The binder covered a mixed surface on its target, the asymmetrical bis(5'-nucleosyl)-tetraphosphatase from Mycoplasmatota. Loops offered leucine and proline side chains for packing, strands presented histidines and lysines, and acidic residues clustered on a helix and in a loop. The binder was a helical minibinder of 94 residues that met this surface mainly through its second helix.

Target sequence: MKQEYSCGAIVFKIINDELNVLLVEQTLNHWGFPKGHMEKNETKQQTAIREVKEETNIDIKLIDGFEEMNTYSPLPKTMKDVTYFVAYPTSFELIKQDSEIKVVSWYPIKKARDLITYESNKEILDKALNFYMDNLKKIKPLII

Starting binder sequence: MSVEEEIERRAKVADAKISAVIGKPLRAVKAAFERTVREASAGKSEEKKAEIKAELLFIFASAEDDLLQLRKRARRKARRRIEAEERGEEPEEQ

Predicted structure:
């Protein structure tokens, strides 16, 4: 039985008064959040930060209190866990760091949800959005 | 040539060699995905073809991710080794 661990982040940013999320498109035309395999001696949080930096060039700050994991088995005797955190960017220049990633960009939430390939990641986006909005309300509630 | 310039020169050469090695199986995964989708969906409705492609993508995207991660790990290990050699240090074990 082979067990693999990946970590990534759902990174939110407000652009022109609209909430956006960071997506990547891989060479087989599937869309999702930046993520990658854990290295020996890394925490899940360290992995997520490193992988976002490597794939998109964006530095991020994780928002404590969100950790969602998908577990799936693409082949018999292989189990894959992907853990996602919620984050905001602390740097802003997107650079596609790998010829195998076709697109790295910000998308409005509604468009992003349509682009995301796997339903489970759409569900995680919904949870992440609720968490993000709850954190904004707790820190600096907005009444408009 | 500075130590930093020599590190970058050697890292670039190593990256190209690693990419050449990993590039073949990456292209093979893409070609196999496209072929398998075509063969498995032959004669099916467009809706059924889309379903078959989505199921196969789940498997083939996993294979692609594994190869991309292998390439990333190889590049990091090679750079660490080059840095240690150029600076006269012992490589860090992982």
């Amino acid at each position: 039985m082979k067990q693999e661990y990946s970590c990534g982040a759902i990174v939110f940013k407000i652009i022109n008064d609209e909430l956006n999320v960071l997506l990547v498109e891989q060479t087989l035309n599937h869309w999702g959040f930046p993520k990658g395999h854990m290295e020996k001696n890394e925490t899940k949080q360290q992995t997520a930060i490193r992988e976002v930096k490597e794939e998109t060039n964006i530095d991020i700050k994780l928002i404590d209190g969100f950790e969602e994991m998908n577990t799936y088995s693409p082949l018999p005797k292989t189990m894959k866990d992907v853990t996602y955190f919620v984050a905001y960017p602390t740097s802003f220049e997107l650079i596609k760091q790998d010829s195998e990633i076709k697109v790295v960009s910000w998308y409005p939430i509604k468009k992003a949800r349509d682009l995301i390939t796997y339903e489970s990641n759409k569900e995680i986006l919904d949870k992440a959005l609720n968490f993000y909005m709850d954190n904004l309300k707790k820190i600096k509630p907005l009444i408009i | 040539m500075s130590v930093e310039e020599e590190i970058e020169r050697r890292a670039k050469v190593a990256d190209a060699k690693i990419s050449a090695v990993i590039g073949k199986p990456l292209r093979a995964v893409k070609a196999a995905f496209e072929r398998t989708v075509r063969e498995a969906s032959a004669g099916k409705s467009e809706e059924k073809k889309a379903e078959i492609k989505a199921e196969l993508l789940f498997i083939f995207a996993s294979a692609e991710d594994d190869l991309l991660q292998l390439r990333k790990r190889a590049r990091r290990k090679a750079r660490r080794r080059i840095e240690a050699e150029e600076r006269g240090e012992e490589p860090e074990e992982q």

Each round made one substitution in the current lead, meaning the best design so far, which at first was the starting binder. All structures and changes in binding were computed predictions, and none was checked by experiment.

## Round 1: Ser62Asn

Ser62, on the binder's second helix, rested against the target's Pro74 and hydrogen bonded to Lys80 through both side chain and backbone. With Ser62Asn swapped in, the binder was predicted to bind much like the current lead. Asparagine lost the backbone bond but kept the other contacts, so either small polar residue apparently served.

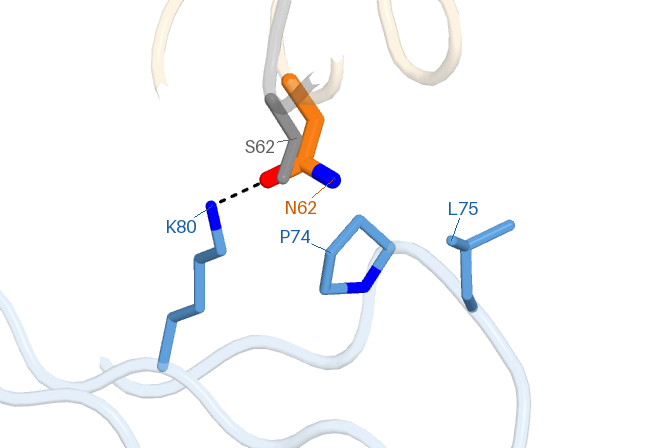
Ser62Asn, with the old side chain in gray, the new one in orange, and target residues Pro74, Leu75 and Lys80 in blue. The close-ups each come from a single predicted structure, whose polar contacts are dashed; the description keeps to bonds found in a majority of the models.

## Round 2: Phe58Pro

Phe58Pro removed a second-helix ring that lay against the target's Tyr72, Ser73 and Pro74. Modeling suggested that the binder retained its affinity. Proline touched the target's Tyr118 instead. Since proline usually strains a helix and offers less surface, the contacts did not readily explain this tolerance.

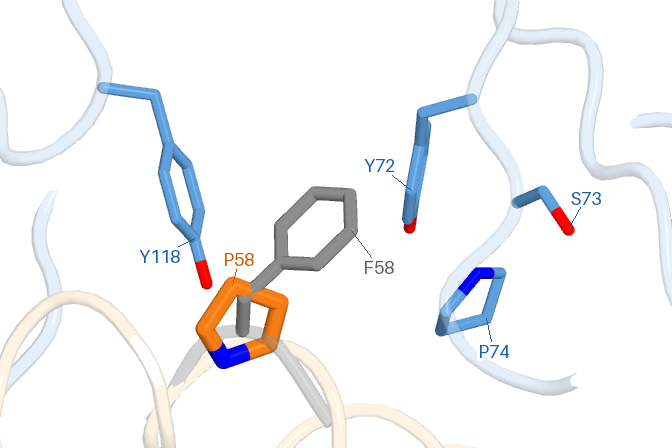
Phe58Pro beside target residues Tyr72, Ser73, Pro74 and Tyr118.

## Round 3: Gln94Asp

Gln94, the binder's last residue, sat in a loop with no lasting target contact. Gln94Asp was expected to leave binding as it was. Aspartate found no steady partner either, which probably explained the result, although elsewhere the binder's Arg71 gained packing against the target's Glu100.

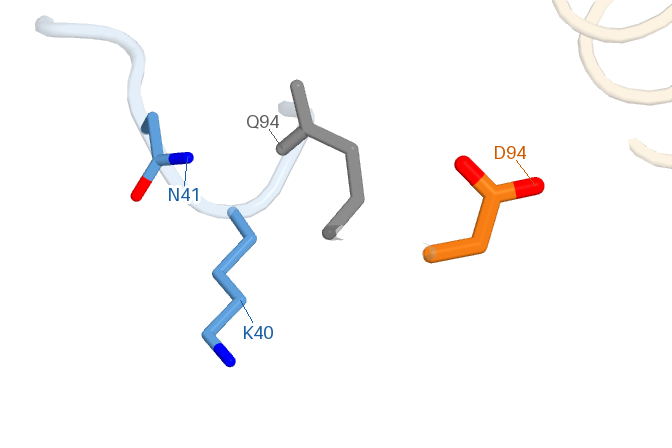
Gln94Asp with target residues Lys40 and Asn41.

## Round 4: Asp65Thr

Asp65, on the binder's second helix, formed a salt bridge with the target's Lys35. In terms of predicted binding, Asp65Thr was a step backward from the current lead. The variant could not be placed reliably on the target, so its contacts were unknown. Neutral threonine could not have preserved the salt bridge, and its branched side chain is also a poor fit for helices.

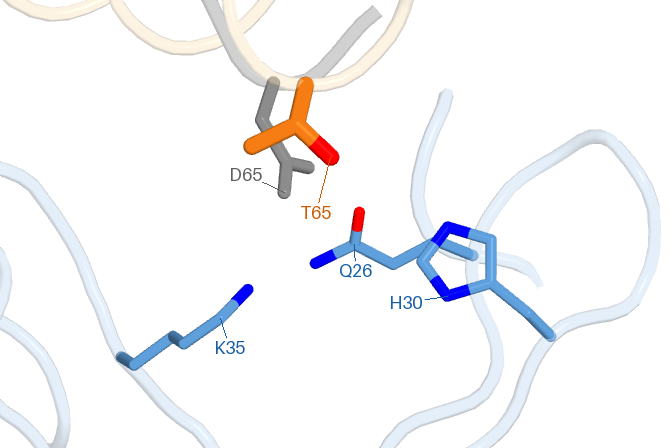
Asp65Thr near target residues Gln26, His30 and Lys35.

## Round 5: Gln94Glu

Gln94Glu replaced the binder's unengaged terminal amide with an acid of similar size. The binder ended up with about the same predicted affinity as the current lead. Glutamate only grazed the target's Lys40, presumably too lightly for the opposite charges to matter.

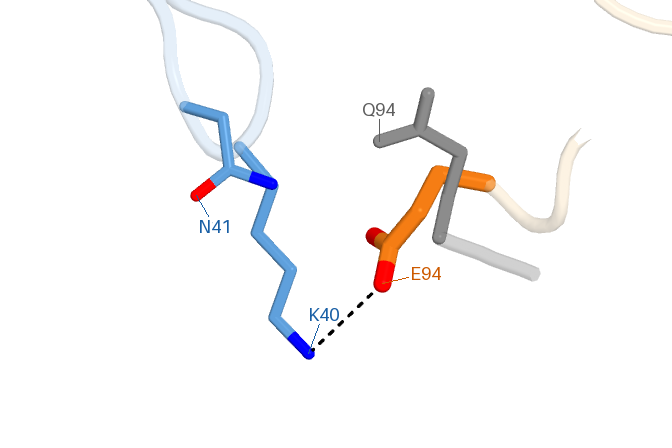
Gln94Glu with target residues Lys40 and Asn41.

## Round 6: Phe60Gln

Phe60, on the binder's second helix, made only glancing contact with the target's Leu28. Modeling suggested that, upon Phe60Gln, the binder lost affinity. No dependable bound arrangement emerged, and so faint a contact hardly explained the loss. The ring may instead have supported the binder's own fold in a way that polar glutamine could not.

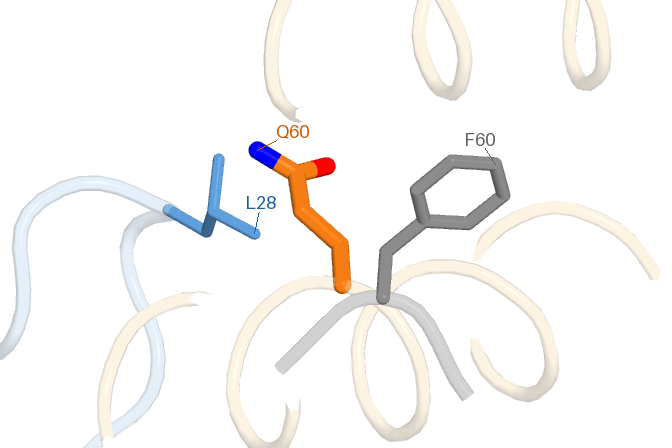
Phe60Gln near the target's Leu28, with the variant overlaid on the earlier design's pose.

## Round 7: Gln94Arg

Gln94Arg put a positive charge at the binder's end, where glutamine had no regular partner. The substitution was expected to leave binding unchanged. Arginine also stayed clear of the target, suggesting that the sign of the charge mattered little here.

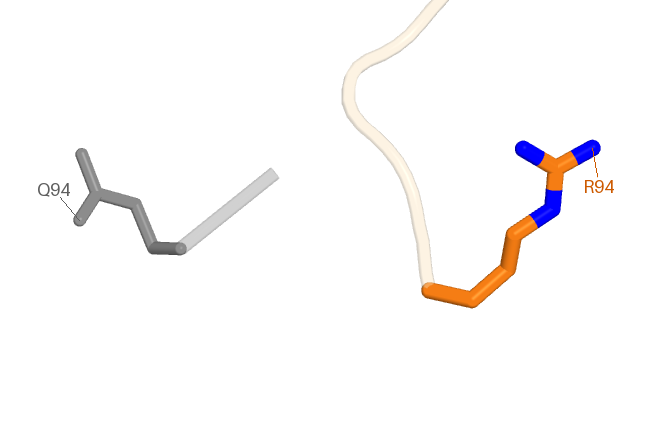
Gln94Arg, with the old binder overlaid on the new pose and no target residue near enough to draw.

## Round 8: Leu57Trp

Leu57, on the binder's second helix, nestled against the target's Leu28 and His30. For modeled binding, Leu57Trp was a setback relative to the current lead. The variant's position on the target was uncertain. Tryptophan is also hydrophobic but much bulkier, and it plausibly crowded a space that suited leucine.

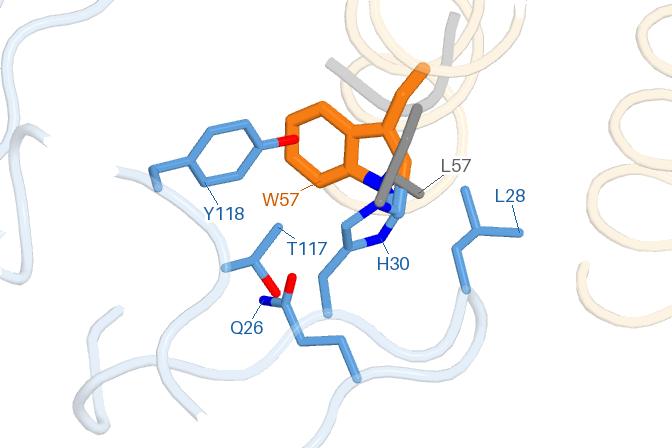
Leu57Trp among target residues Gln26, Leu28, His30, Thr117 and Tyr118.

## Round 9: Gln94Trp

Gln94Trp exchanged the binder's free terminal glutamine for a large aromatic residue. With it swapped in, predicted binding stayed level with the current lead. Tryptophan made no persistent target contact, so its bulk probably went unused. Elsewhere, the binder's Asp65 came near the target's similarly charged Glu4, without evident cost.

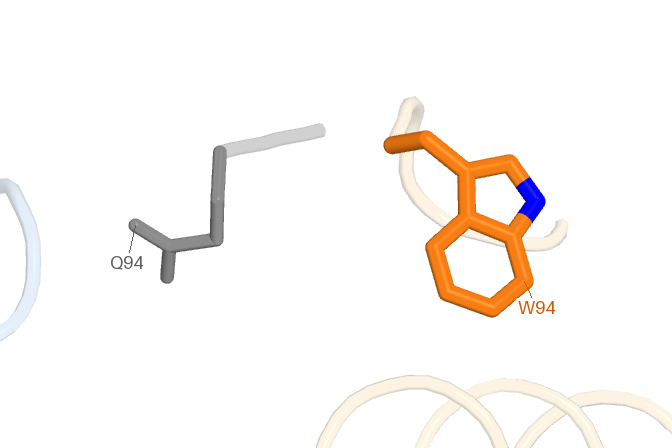
Gln94Trp, with the old binder superimposed on the new pose and no target residue close enough to show.

## Round 10: Lys72Tyr

Lys72, on the binder's second helix, formed salt bridges with Glu51 and Glu55 on a target helix. Modeling suggested that, upon Lys72Tyr, the binder lost a great deal of affinity. No trustworthy complex was obtained. The likely cause was that a rigid, neutral ring could not replace a flexible, positive side chain among these acids.

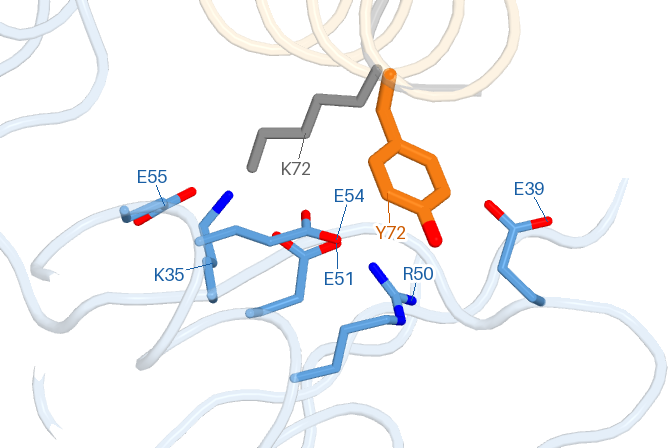
Lys72Tyr with target residues including Lys35, Glu51, Glu54 and Glu55.

## Round 11: Asp66Trp

Asp66, on the binder's second helix, made a salt bridge with the target's Lys80 while lying near the target's negative Glu4. Asp66Trp was expected to weaken binding. Where the variant would sit remained unclear. Any relief from repulsion was apparently outweighed by the lost salt bridge, the added bulk, or both.

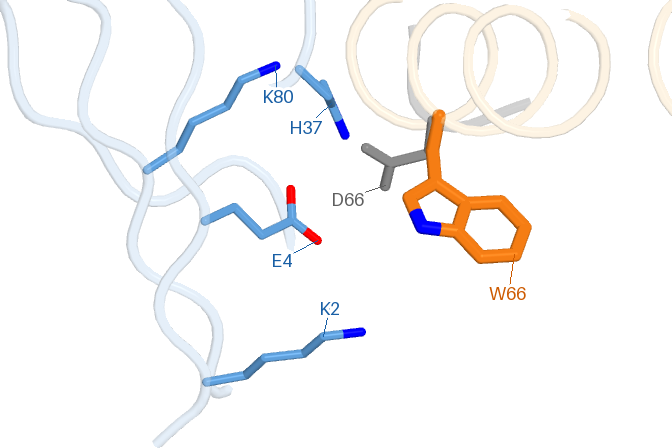
Asp66Trp among target residues Lys2, Glu4, His37 and Lys80.

## Round 12: Gln69Tyr

Gln69, on the binder's second helix, lay against the target's Gly36 and His37 and hydrogen bonded to the His37 backbone. In terms of computed binding, Gln69Tyr was neither a gain nor a loss. Tyrosine kept only the packing against His37. The binder also lost the packing of Leu26 on target Glu100 and of Arg76 on target Glu39, while its Lys72 neared the target's positive Arg50. Contact between the rings may have compensated, but the contacts gave no clear answer.

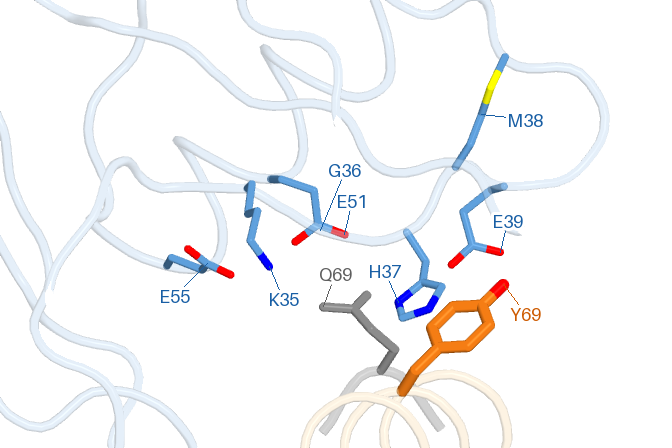
Gln69Tyr with target residues including Gly36, His37 and Glu39.

## Round 13: Glu64His

Glu64, on the binder's second helix, hydrogen bonded to the target's Thr27 and His30 and leaned on Leu28. With Glu64His swapped in, the design ended up a far stronger predicted binder and became the current lead. Histidine kept the Thr27 bond and Leu28 packing but lost the His30 bond, so the contacts alone did not explain the gain. Perhaps a ring fitted better, or removing a negative charge helped near the target's acidic Glu100.

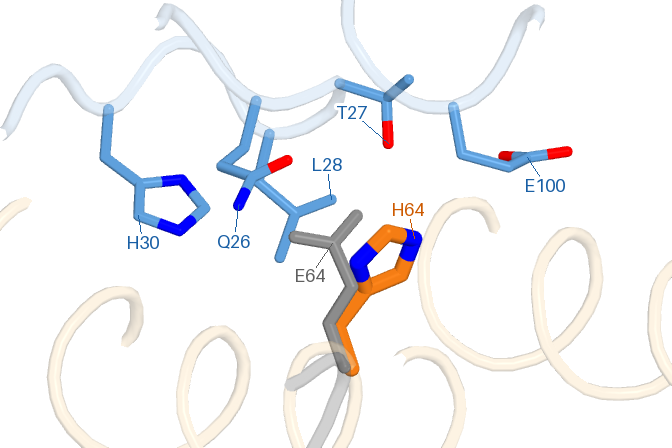
Glu64His among target residues Gln26, Thr27, Leu28, His30 and Glu100.

## Round 14: Arg71Lys

In the current lead, now carrying His64, second-helix Arg71 formed salt bridges with the target's Asp98 and Glu100 and also pressed against Glu100. Modeling suggested that, upon Arg71Lys, the binder gained affinity, and the substitution was carried forward. Lysine preserved the salt bridges without that packing. Its smaller charged group may have been easier to accommodate beside this acidic loop.

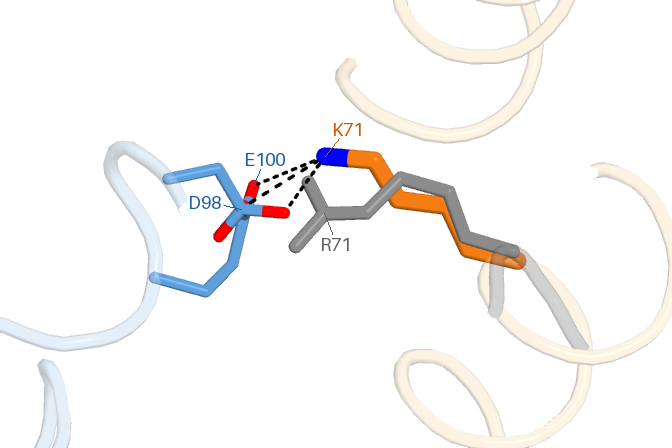
Arg71Lys beside target residues Asp98 and Glu100.

## Round 15: Arg80Ser

Arg80, farther along the binder's second helix, just brushed the target's Glu39. Arg80Ser was expected to leave binding as it was, and it was not kept. Serine had no stable target contact. The binder's Arg73 gained a salt bridge to Glu39, and its Lys72 a hydrogen bond to the backbone of target Lys35. Arg80 had probably contributed little.

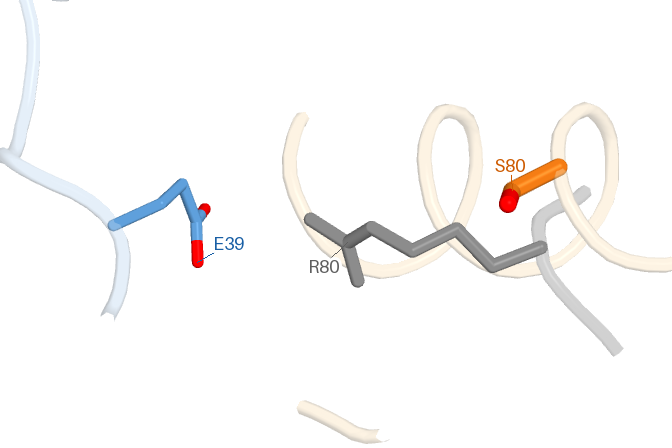
Arg80Ser with the target's Glu39.

## Round 16: Gln69Asn

Gln69Asn shortened the binder amide that touched the target's Gly36 and His37 and bonded to the His37 backbone. In terms of predicted binding, it was an improvement, and it joined His64 and Lys71 in the current lead. Asparagine gave up Gly36 but kept the His37 contacts and added a hydrogen bond to that residue's side chain. The shorter reach seemed to position the amide better, allowing a bond that neither glutamine nor tyrosine had made.

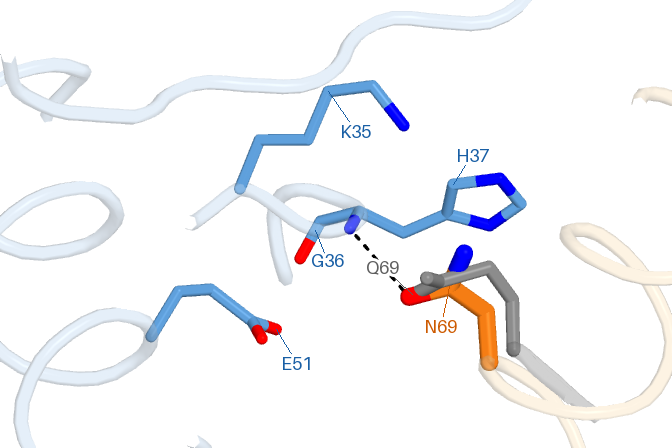
Gln69Asn near target residues Lys35, Gly36, His37 and Glu51.

## Round 17: Leu26Phe

Leu26, on the binder's first helix, rested on the target's Glu100. Swapping in Leu26Phe gave a stronger predicted binder, which became the current lead. Phenylalanine kept the same partner. Meanwhile, the binder's His64 traded packing on Glu100 for packing on the target's Gln26 and His30, and its Leu68 gained contact with target Ile101. The larger ring may therefore have helped by settling its neighbors against the target.

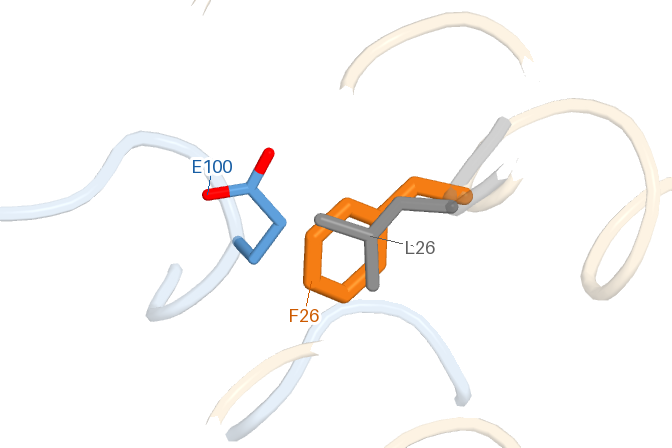
Leu26Phe beside the target's Glu100.

## Round 18: Arg75Glu

Arg75, on the binder's second helix, formed a salt bridge with the target's Asp98. Modeling suggested that, upon Arg75Glu, the binder lost affinity, so arginine stayed. Glutamate placed a negative charge beside Asp98, probably turning attraction into repulsion. New packing of the binder's Lys71 on target Glu100 evidently did not make up for it.

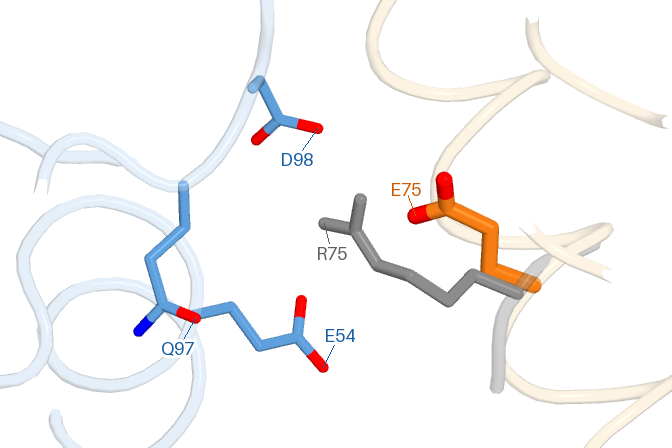
Arg75Glu near target residues Glu54, Gln97 and Asp98.

## The final design and what the target favored

The best design carried Leu26Phe, Glu64His, Gln69Asn and Arg71Lys. It was predicted to bind far better than the starting binder, and its interface was modeled with confidence.

Final binder sequence: MSVEEEIERRAKVADAKISAVIGKPFRAVKAAFERTVREASAGKSEEKKAEIKAELLFIFASAHDDLLNLKKRARRKARRRIEAEERGEEPEEQ

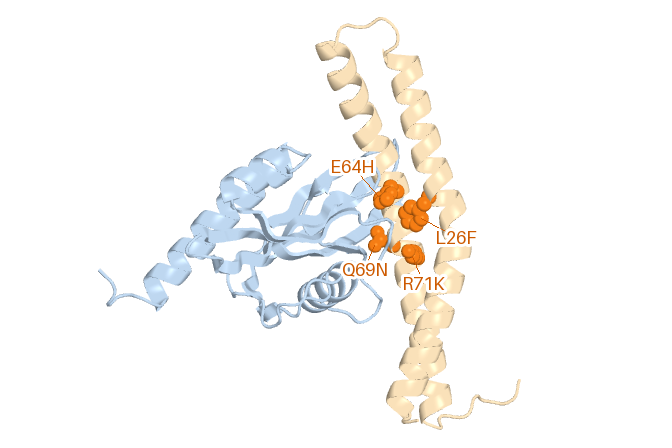
The whole final complex, with the target in pale blue, the binder in pale orange, and side chains that differ from the start as orange spheres.

The predictions favored a helix whose charges complemented the target's. Positive binder residues faced the acidic patches: Lys72 met Glu51 and Glu55, Lys71 met Asp98 and Glu100, and Arg75 met Asp98. The binder's Arg76, never varied, paired with Glu39, Glu51 and Glu54. Aspartates at binder positions 65 and 66 answered the target's Lys35 and Lys80.

Around these charges, the predictions rewarded careful sizing. They favored histidine at binder position 64 beside the target's Thr27 and Leu28, asparagine at 69 for hydrogen bonding to His37, phenylalanine at 26 against Glu100, and leucine at 57 against Leu28 and His30. Phenylalanine at 60 was worth keeping despite its slight contact, whereas positions 58, 62, 80 and 94 tolerated the replacements tried.

The changes to avoid, by these predictions, were removing or reversing a charge that formed a salt bridge, putting tryptophan at binder position 57 or 66, and trading the ring at 60 for a polar amide.